# Reading an antibody interface on a helix-turn-helix protein

Let's begin with a lysine. It sits at the start of a helix in our target, a helix-turn-helix DNA binding protein, where it offers a partner both a positive charge and an exposed stretch of backbone.

Here is the target: MSDNEEHAERRPRWATKAEAAQHLGVHPNTVTRWANDGRITTYHFGPRLIRFDLNEIDAMGTAAAVRRS

And here is our starting antibody Fv: VH: QVQLQQSGPRLVRPSQTLSLTCAISGDSVSNTEYNWSWIRQSPSRGLEWLGRTSYYGRWQNDYAVSVKSRITVNPDTSRNQFTLQLNSVTPEDTALYYCARVKDDDDSLFGQYFDYWGQGTLVTVSS VL: QSALTQPASVSGSPGQSITISCTGTSSNFGSSYSVNWYQQHPDKAPKVLLYEVNRRASGVSSRFSGSKSGNTASLTISGLQAEDQADYHCSSVTSSYLHVFGGGTKLTVL

This is the structural model for those sequences.
Amino acid sequence: MSDNEEHAERRPRWATKAEAAQHLGVHPNTVTRWANDGRITTYHFGPRLIRFDLNEIDAMGTAAAVRRS
Amino acid sequence: QVQLQQSGPRLVRPSQTLSLTCAISGDSVSNTEYNWSWIRQSPSRGLEWLGRTSYYGRWQNDYAVSVKSRITVNPDTSRNQFTLQLNSVTPEDTALYYCARVKDDDDSLFGQYFDYWGQGTLVTVSS
Amino acid sequence: QSALTQPASVSGSPGQSITISCTGTSSNFGSSYSVNWYQQHPDKAPKVLLYEVNRRASGVSSRFSGSKSGNTASLTISGLQAEDQADYHCSSVTSSYLHVFGGGTKLTVL
């Protein structure tokens, strides 16, 4: 049994575009804009199968919140 | 079962505002899975996307660059419809106007397409 | 005029295969697999045939297929039938999240 939570946090939490949008509380078009602008990473598993890593997205929000506080 | 029914005047004078309405049945204008667009068609320019409105906690609008300064798309949740306003029209705005529902393919960044269309409204702009 | 270039007309005989091209630029094709195709019969609204390059909309015959290579997409209609006579429009979503259309292609079935 792993006692290191770093392994869990380093594993991707794969999400579709709609799931990422719901997680972020934005329209899916905003997810597309942020991905195209390089603000979040689009992961390609095939020519038409994209996913987003919710752990990466959460780390982005946590870094922004720490800076503002 | 989703139907888009258009209404509005067929003749508009130059410099006036073109206003069209698209009534929705079988879906909600505030359904977060879709957005709602206006498209026009003319012999000289073919199909031309004009703009959209979408709801996700708040309303967001996007407009084609060519009409951005003159266009407004307004949702109306109480009547389950959305409208097009195009200001300061000229004869070049004469076209067959369509409303359409936009579906987004979740497995693609740019997977948007128009899955339901209204019947079309031919608007003539002339004195 | 049109952001995407299509031939103005194509023709074919019943039973043959025809292909309609749609050519864009890196700014309106190079960013996406979202090339879509619409069929429009006279006096009717367009209806979606293909989306995402080659996915058929519900109820669309397998005679309709699509492909994309570089900045050129193709709609292929095999086993051409009289009811295929219509206008065909391609579209894409640009990197600015805007929709663009080709100029349209009139298909005549001889």

Every structure and binding change we discuss is a computed prediction, not an observation. Numbering runs sequentially along each chain. I label antibody residues heavy or light, and all others belong to the target.

Our lysine is Lys17, and it forms a salt bridge with heavy Asp104 in CDR-H3. That loop also reaches Thr32 on a helix and Leu49 to Arg51 on a strand. CDR-H2 rests on His27, and CDR-L2 meets Arg48. Each step edits the best design so far, which I call the current lead.

## Light Y97A

We change the binder by light Y97A, and the prediction is no net effect on binding. This CDR-L3 tyrosine only grazes Thr32, while the alanine settles against Asn29. The large ring seems to contribute little in this setting. We keep the starting design.

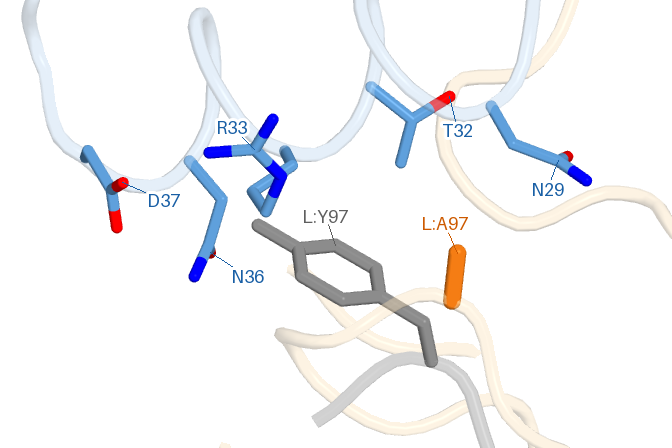
Light Y97A near Asn29, Thr32 and Asn36, with the old side chain gray, the new one orange and target residues blue. Only one of the repeated predictions is pictured each time, with dashes for its possible hydrogen bonds; only those that persist from model to model count as bonds in the text.

## Heavy D106P and light Y97N

The variant with heavy D106P and light Y97N is a worse predicted binder than the current lead. Heavy Asp106 hydrogen-bonds to Thr16 and to the backbone of Lys17 and Ala18, which a proline side chain cannot do. That makes it a likelier culprit than the peripheral light-chain edit, but the two come together, and the variant cannot be placed reliably on the target.

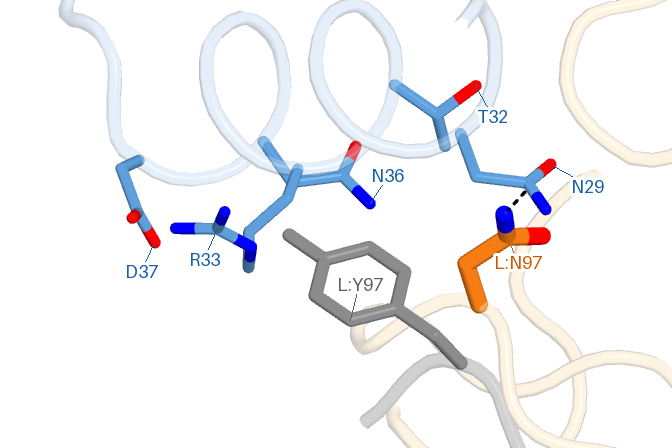
Light Y97N beside the target's Asn29, Thr32, Arg33 and Asn36.

## Heavy S108D

As for heavy S108D, it is predicted to bind just like the current lead. This CDR-H3 residue hydrogen-bonds to Lys17 through its own backbone, and aspartate does the same. The added negative charge finds no salt bridge, so we may be looking at a position where mainly the backbone matters. The serine stays.

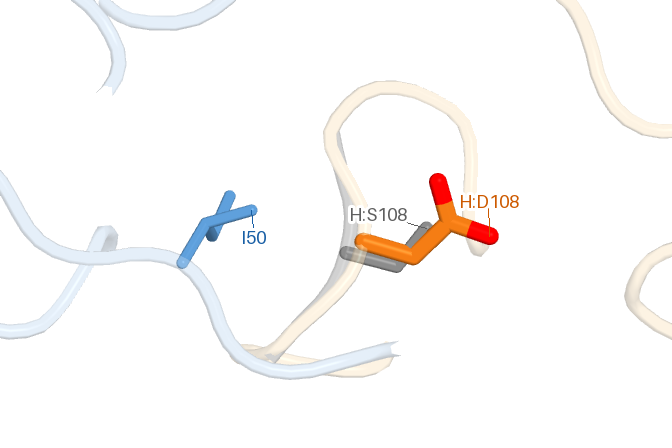
Heavy S108D with the target's Ile50.

## Heavy D106S and D107G

Once heavy D106S and D107G are in place, the binder is expected to hold the target more loosely. Heavy Asp107 normally lies against Leu49 and forms a salt bridge with Arg51, while heavy Asp106 grips the start of the helix. Removing both carboxylates plausibly weakens both attachments, though we have no trustworthy pose and cannot divide the blame.

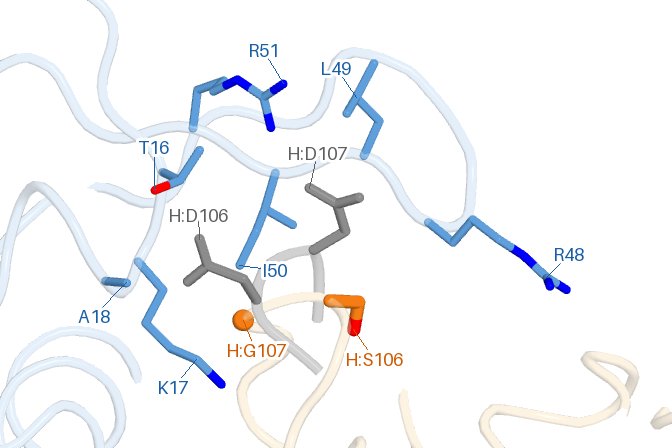
Heavy D106S and D107G laid onto the earlier design's pose, near target residues Thr16 to Ala18 and Arg48 to Arg51.

## Heavy D106T

Now we make heavy D106T alone, and predicted binding is impaired. The new pose is uncertain, so we reason from the old one. The first turn of a helix has backbone NH groups lacking partners, and aspartate is well suited to cap them. Threonine's neutral, branched side chain is presumably a poorer match.

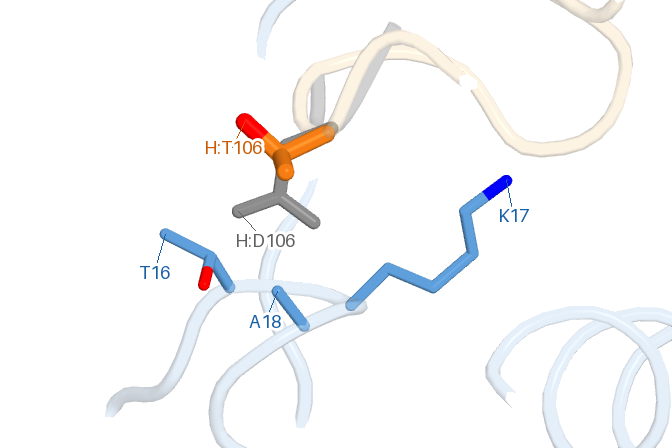
Heavy D106T beside the target's Thr16, Lys17 and Ala18.

## Heavy D107F and L109S

The heavy D107F and L109S variant is modelled as a worse binder than the current lead. Phenylalanine cannot make the salt bridge to Arg51, and serine offers little of the nonpolar surface that heavy Leu109 sets against Thr32, Ala35 and Ile50. Either loss could matter, and there is no dependable pose to consult. We still hold the starting design.

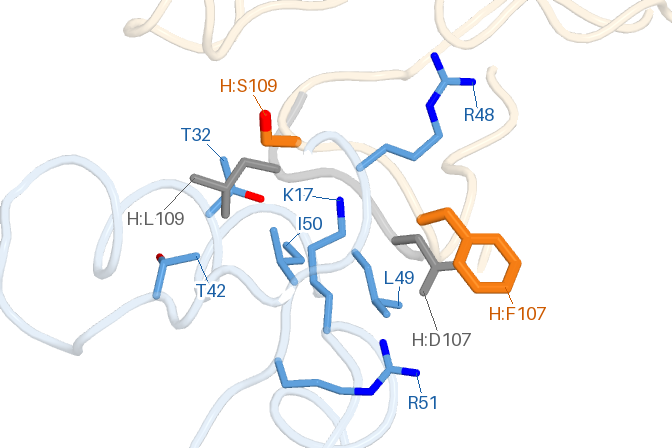
Heavy D107F and L109S laid onto the earlier design's pose, near the target's Thr32, Leu49, Ile50 and Arg51.

## Heavy R52I and D105N

As for heavy R52I with D105N, the pair is predicted to bind more tightly. Heavy Arg52 in CDR-H2 only brushes Asn29, and the isoleucine makes no lasting contact. Heavy position 105 skims Lys17 before and after.

Elsewhere, heavy Tyr56 gains packing on Ala21 and light Tyr33 on Arg48, while heavy Asp106 and heavy Leu109 lose hydrogen bonds to Lys17. The edited residues' own contacts don't explain the gain, and neither edit can claim it alone. We carry both forward.

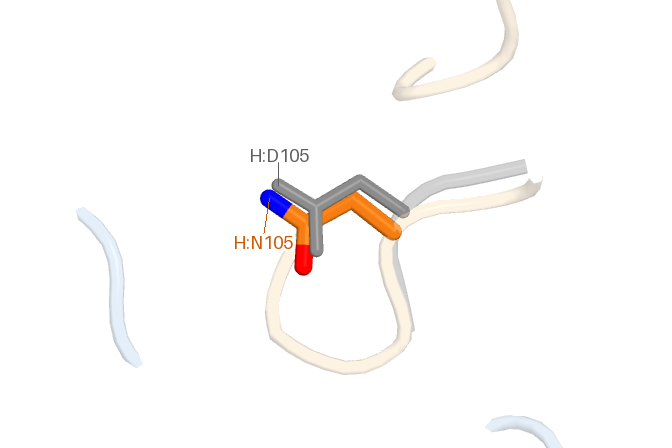
Heavy D105N, with no target residue close enough to be drawn.

## Heavy D104Y and light Y33F

With heavy D104Y and light Y33F installed, the binder has a looser predicted hold. Heavy position 104 trades its salt bridge with Lys17 for contact with Pro28. In CDR-L1, the phenylalanine stays against Arg48 and adds Pro47. I suspect the lost charge pair, though this step doesn't isolate it. Neither edit is kept.

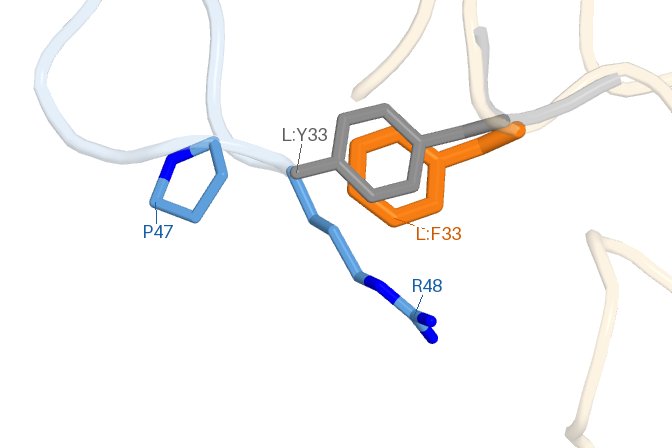
Light Y33F beside the target's Pro47 and Arg48.

## Heavy Q60T

We change the binder by heavy Q60T, with no net effect on computed binding. The CDR-H2 glutamine leans on His27, which the shorter threonine hardly reaches. Meanwhile heavy Asp106 recovers its bond to the Lys17 backbone, and light Tyr33 picks up Pro47. These shifts may offset one another, and the current lead stands.

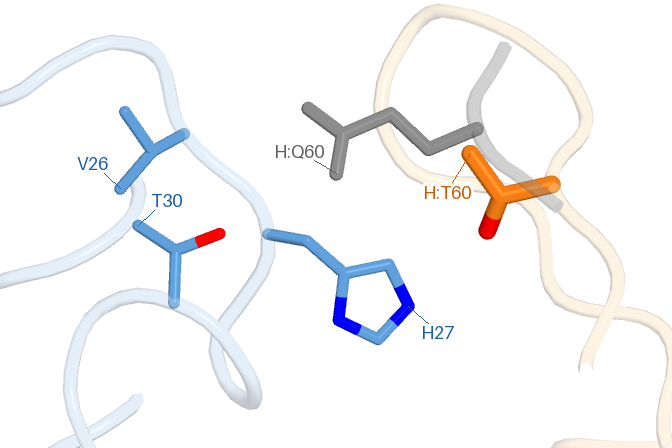
Heavy Q60T near the target's Val26, His27 and Thr30.

## Heavy N35Y and L109Q

The heavy N35Y and L109Q variant is predicted to be about as good a binder as the current lead. In CDR-H1, the tyrosine makes fuller contact with His27. The glutamine keeps Thr32 and Ile50, loses Ala35, and bonds to Lys17 through its backbone. A long polar side chain may be tolerable at heavy position 109, or the tyrosine may be compensating for it. We keep neither.

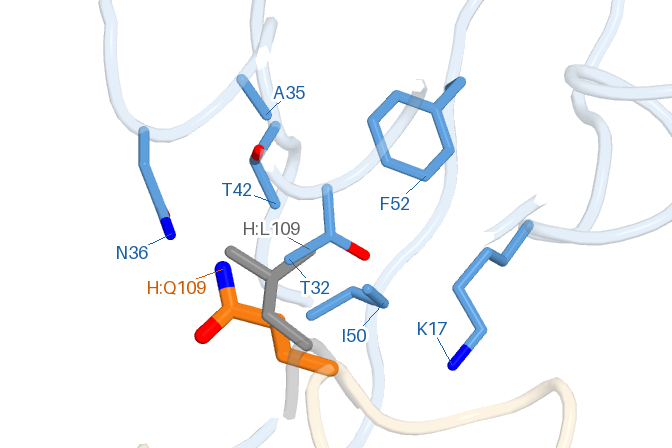
Heavy L109Q among the target's Lys17, Thr32, Ala35 and Ile50.

## Heavy F110T

Turning to heavy F110T, we get looser predicted binding. The phenylalanine lies against Thr32, whereas threonine has no stable contact with the target. Heavy Tyr56 also loses its packing on His27, and light Tyr33 on Arg48. The ring may therefore help seat the wider interface as well as covering its own patch of helix, and it stays.

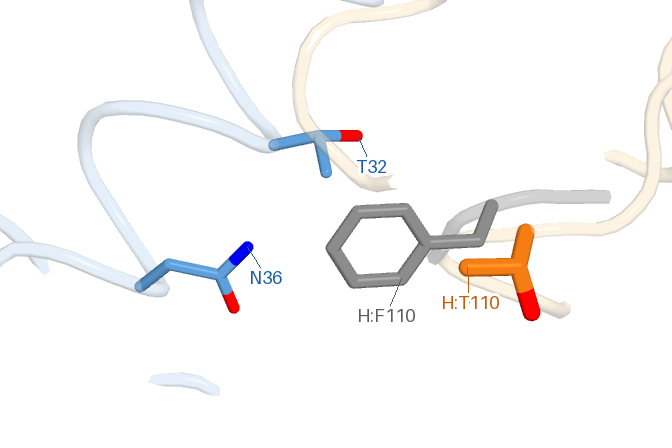
Heavy F110T beside the target's Thr32 and Asn36.

## Heavy N35M

Once heavy N35M is made, the binder is expected to grip the target more tightly. Yet the methionine only grazes His27 and Asn29, much as the asparagine grazes His27. Farther off, heavy Asp106 regains its bond to the Lys17 backbone and light Tyr33 reaches Pro47, while heavy Ser54 loses packing on His27.

Those same gains accompany heavy Q60T without benefit, so they are an incomplete explanation. Perhaps the flexible, nonpolar methionine helps the neighbouring loops settle. This variant becomes the current lead.

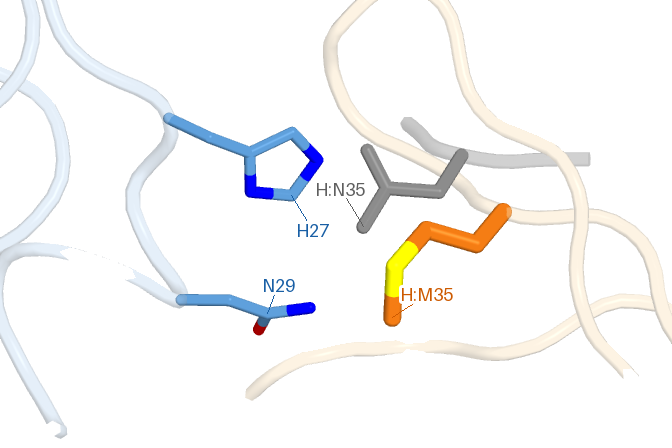
Heavy N35M near the target's His27 and Asn29.

## Heavy D106E

We make heavy D106E, and what follows is impaired binding in the prediction. Glutamate keeps the charge, the hydrogen bond to Thr16 and the packing against Thr16 and Ala18. But it loses contact with Lys17 and no longer bonds to the helix backbone. Notice that charge alone is apparently insufficient: an extra methylene seems to carry the carboxylate out of position.

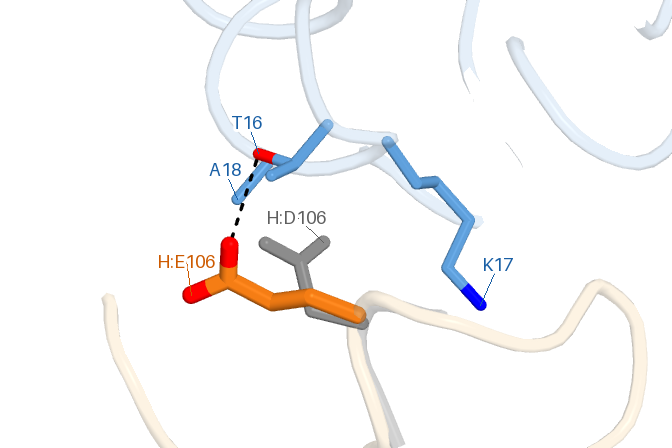
Heavy D106E beside the target's Thr16, Lys17 and Ala18.

## Heavy D106E and S108V

Combining heavy D106E with S108V gives a worse predicted binder than the current lead. Glutamate again misses the helix backbone. The valine preserves the backbone bond to Lys17 and adds contact with Arg48, while heavy Leu109 loses its backbone bond to Thr32. Whatever the valine offers, it does not rescue the glutamate, and we drop both.

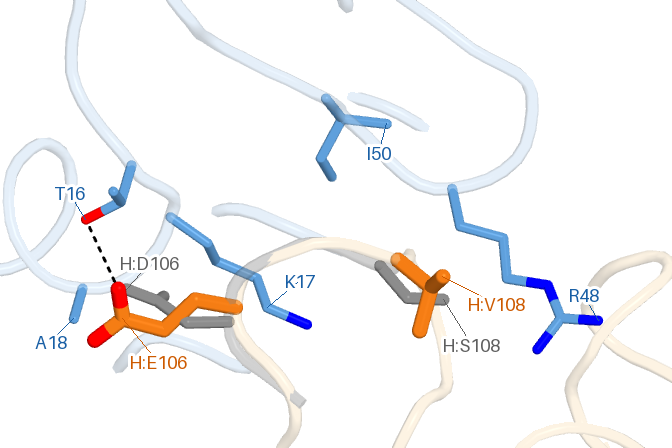
Heavy D106E and S108V with the target's Thr16, Lys17, Ala18, Arg48 and Ile50.

## Heavy S54Q and Y56Q

As for heavy S54Q with Y56Q, the modelled binding is looser. In the current lead, heavy Ser54 hydrogen-bonds to His27, and heavy Tyr56 spreads across Ala21, Val26, His27 and Pro28 while bonding to the Ala18 backbone. Heavy Gln54 rests on Pro28 instead, and heavy Gln56 makes only glancing contacts.

Other contacts rearrange too, with heavy Phe110 and light Tyr97 both losing interactions with Asn36. This patch probably suits a small hydroxyl beside a broad ring, although we can't separate the two edits.

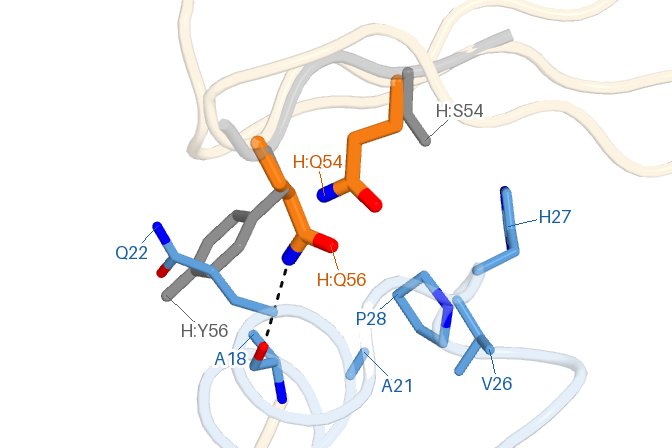
Heavy S54Q and Y56Q, with the old binder laid onto the new pose, near the target's Ala18, Ala21, His27 and Pro28.

## Light Y97L

With light Y97L in place, the binder is predicted to bind more tightly. By now light Tyr97 is more engaged than at the start, touching Thr32, Arg33 and Asn36 and hydrogen-bonding to the last of these. Leucine gives up that bond and lies along Asn29, Thr32 and Arg33, while the backbone of light Ser95 takes over bonding to Asn36.

A medium-sized nonpolar side chain may fit this helix face more snugly. Our alanine result comes from a different lead, so it isn't a direct comparison. We carry the leucine forward.

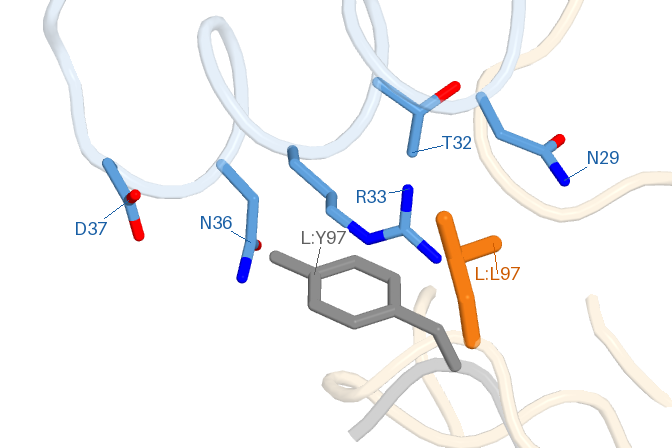
Light Y97L beside the target's Asn29, Thr32, Arg33 and Asn36.

## Heavy D107W

We change the binder by heavy D107W, and computed binding suffers. The backbone-to-backbone hydrogen bond with Ile50 survives, but the salt bridge to Arg51 and the contact with Leu49 disappear. Heavy Asp106 also stops packing against Lys17. The strand appears to favor a small acidic partner over aromatic bulk, so the aspartate remains.

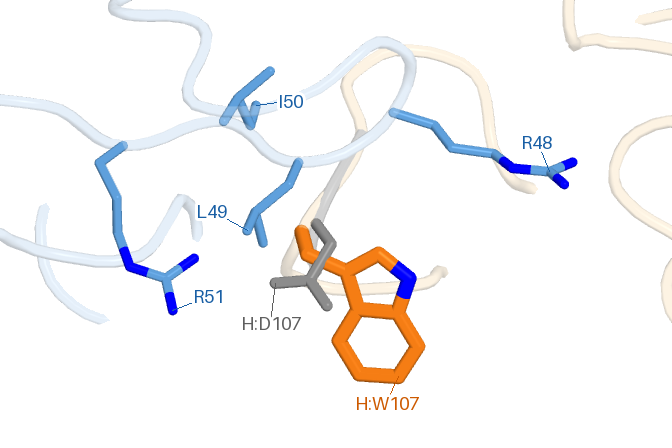
Heavy D107W along the target's Arg48, Leu49, Ile50 and Arg51.

## Heavy L109Y

The heavy L109Y variant is predicted to be a far worse binder than the current lead. Leucine nestles among Thr32, Ala35 and Ile50, with its backbone bonded to Thr32. Tyrosine keeps Ala35 and Ile50, reaches Asn36 and Thr42, and even bonds to the Asn36 backbone, but it lets go of Thr32. The likely reading is that the ring is too large and displaces the loop, a cost the new contacts cannot repay.

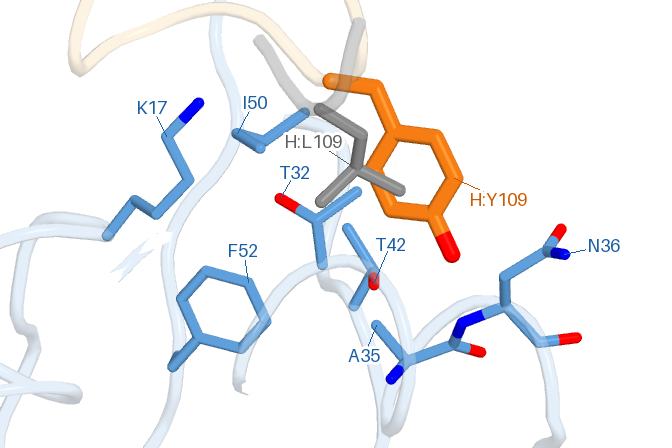
Heavy L109Y among the target's Thr32, Ala35, Asn36, Thr42 and Ile50.

## What this target wants

The best design in the series carries heavy N35M, R52I and D105N together with light Y97L. Its predicted binding is far better than that of the start, with moderate confidence in the modelled interface.

Here is its sequence: VH: QVQLQQSGPRLVRPSQTLSLTCAISGDSVSNTEYMWSWIRQSPSRGLEWLGITSYYGRWQNDYAVSVKSRITVNPDTSRNQFTLQLNSVTPEDTALYYCARVKDNDDSLFGQYFDYWGQGTLVTVSS VL: QSALTQPASVSGSPGQSITISCTGTSSNFGSSYSVNWYQQHPDKAPKVLLYEVNRRASGVSSRFSGSKSGNTASLTISGLQAEDQADYHCSSVTSSLLHVFGGGTKLTVL

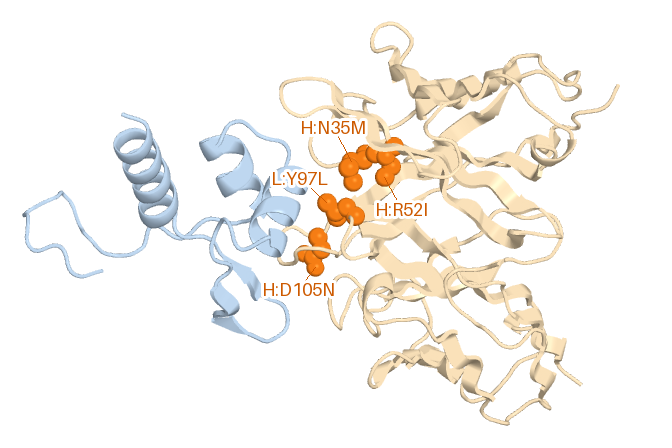
The whole final complex, with the target pale blue, the binder pale orange and side chains that differ from the start as orange spheres.

So what should you take away? The predictions favor a CDR-H3 with precisely placed acids followed by nonpolar side chains. Heavy Asp104 pairs with Lys17, heavy Asp106 caps the helix beside Thr16, and heavy Asp107 pairs with Arg51. Then heavy Leu109 fits between helix and strand, and heavy Phe110 covers Thr32 and Asn36.

Around that core, they favor a small hydroxyl and an aromatic ring at heavy positions 54 and 56 near His27, leucine at light position 97, and methionine at heavy position 35. Heavy Ile52 and heavy Asn105 are supported only as a pair, and the evidence for heavy positions 54, 56 and 104 also comes from combined edits. Heavy positions 60 and 108 appear to allow some freedom.

What the predictions discourage is replacing those three aspartates, even with glutamate at heavy position 106, swapping the ring at heavy position 110 for a small polar group, and above all putting a bulky tyrosine in place of heavy Leu109.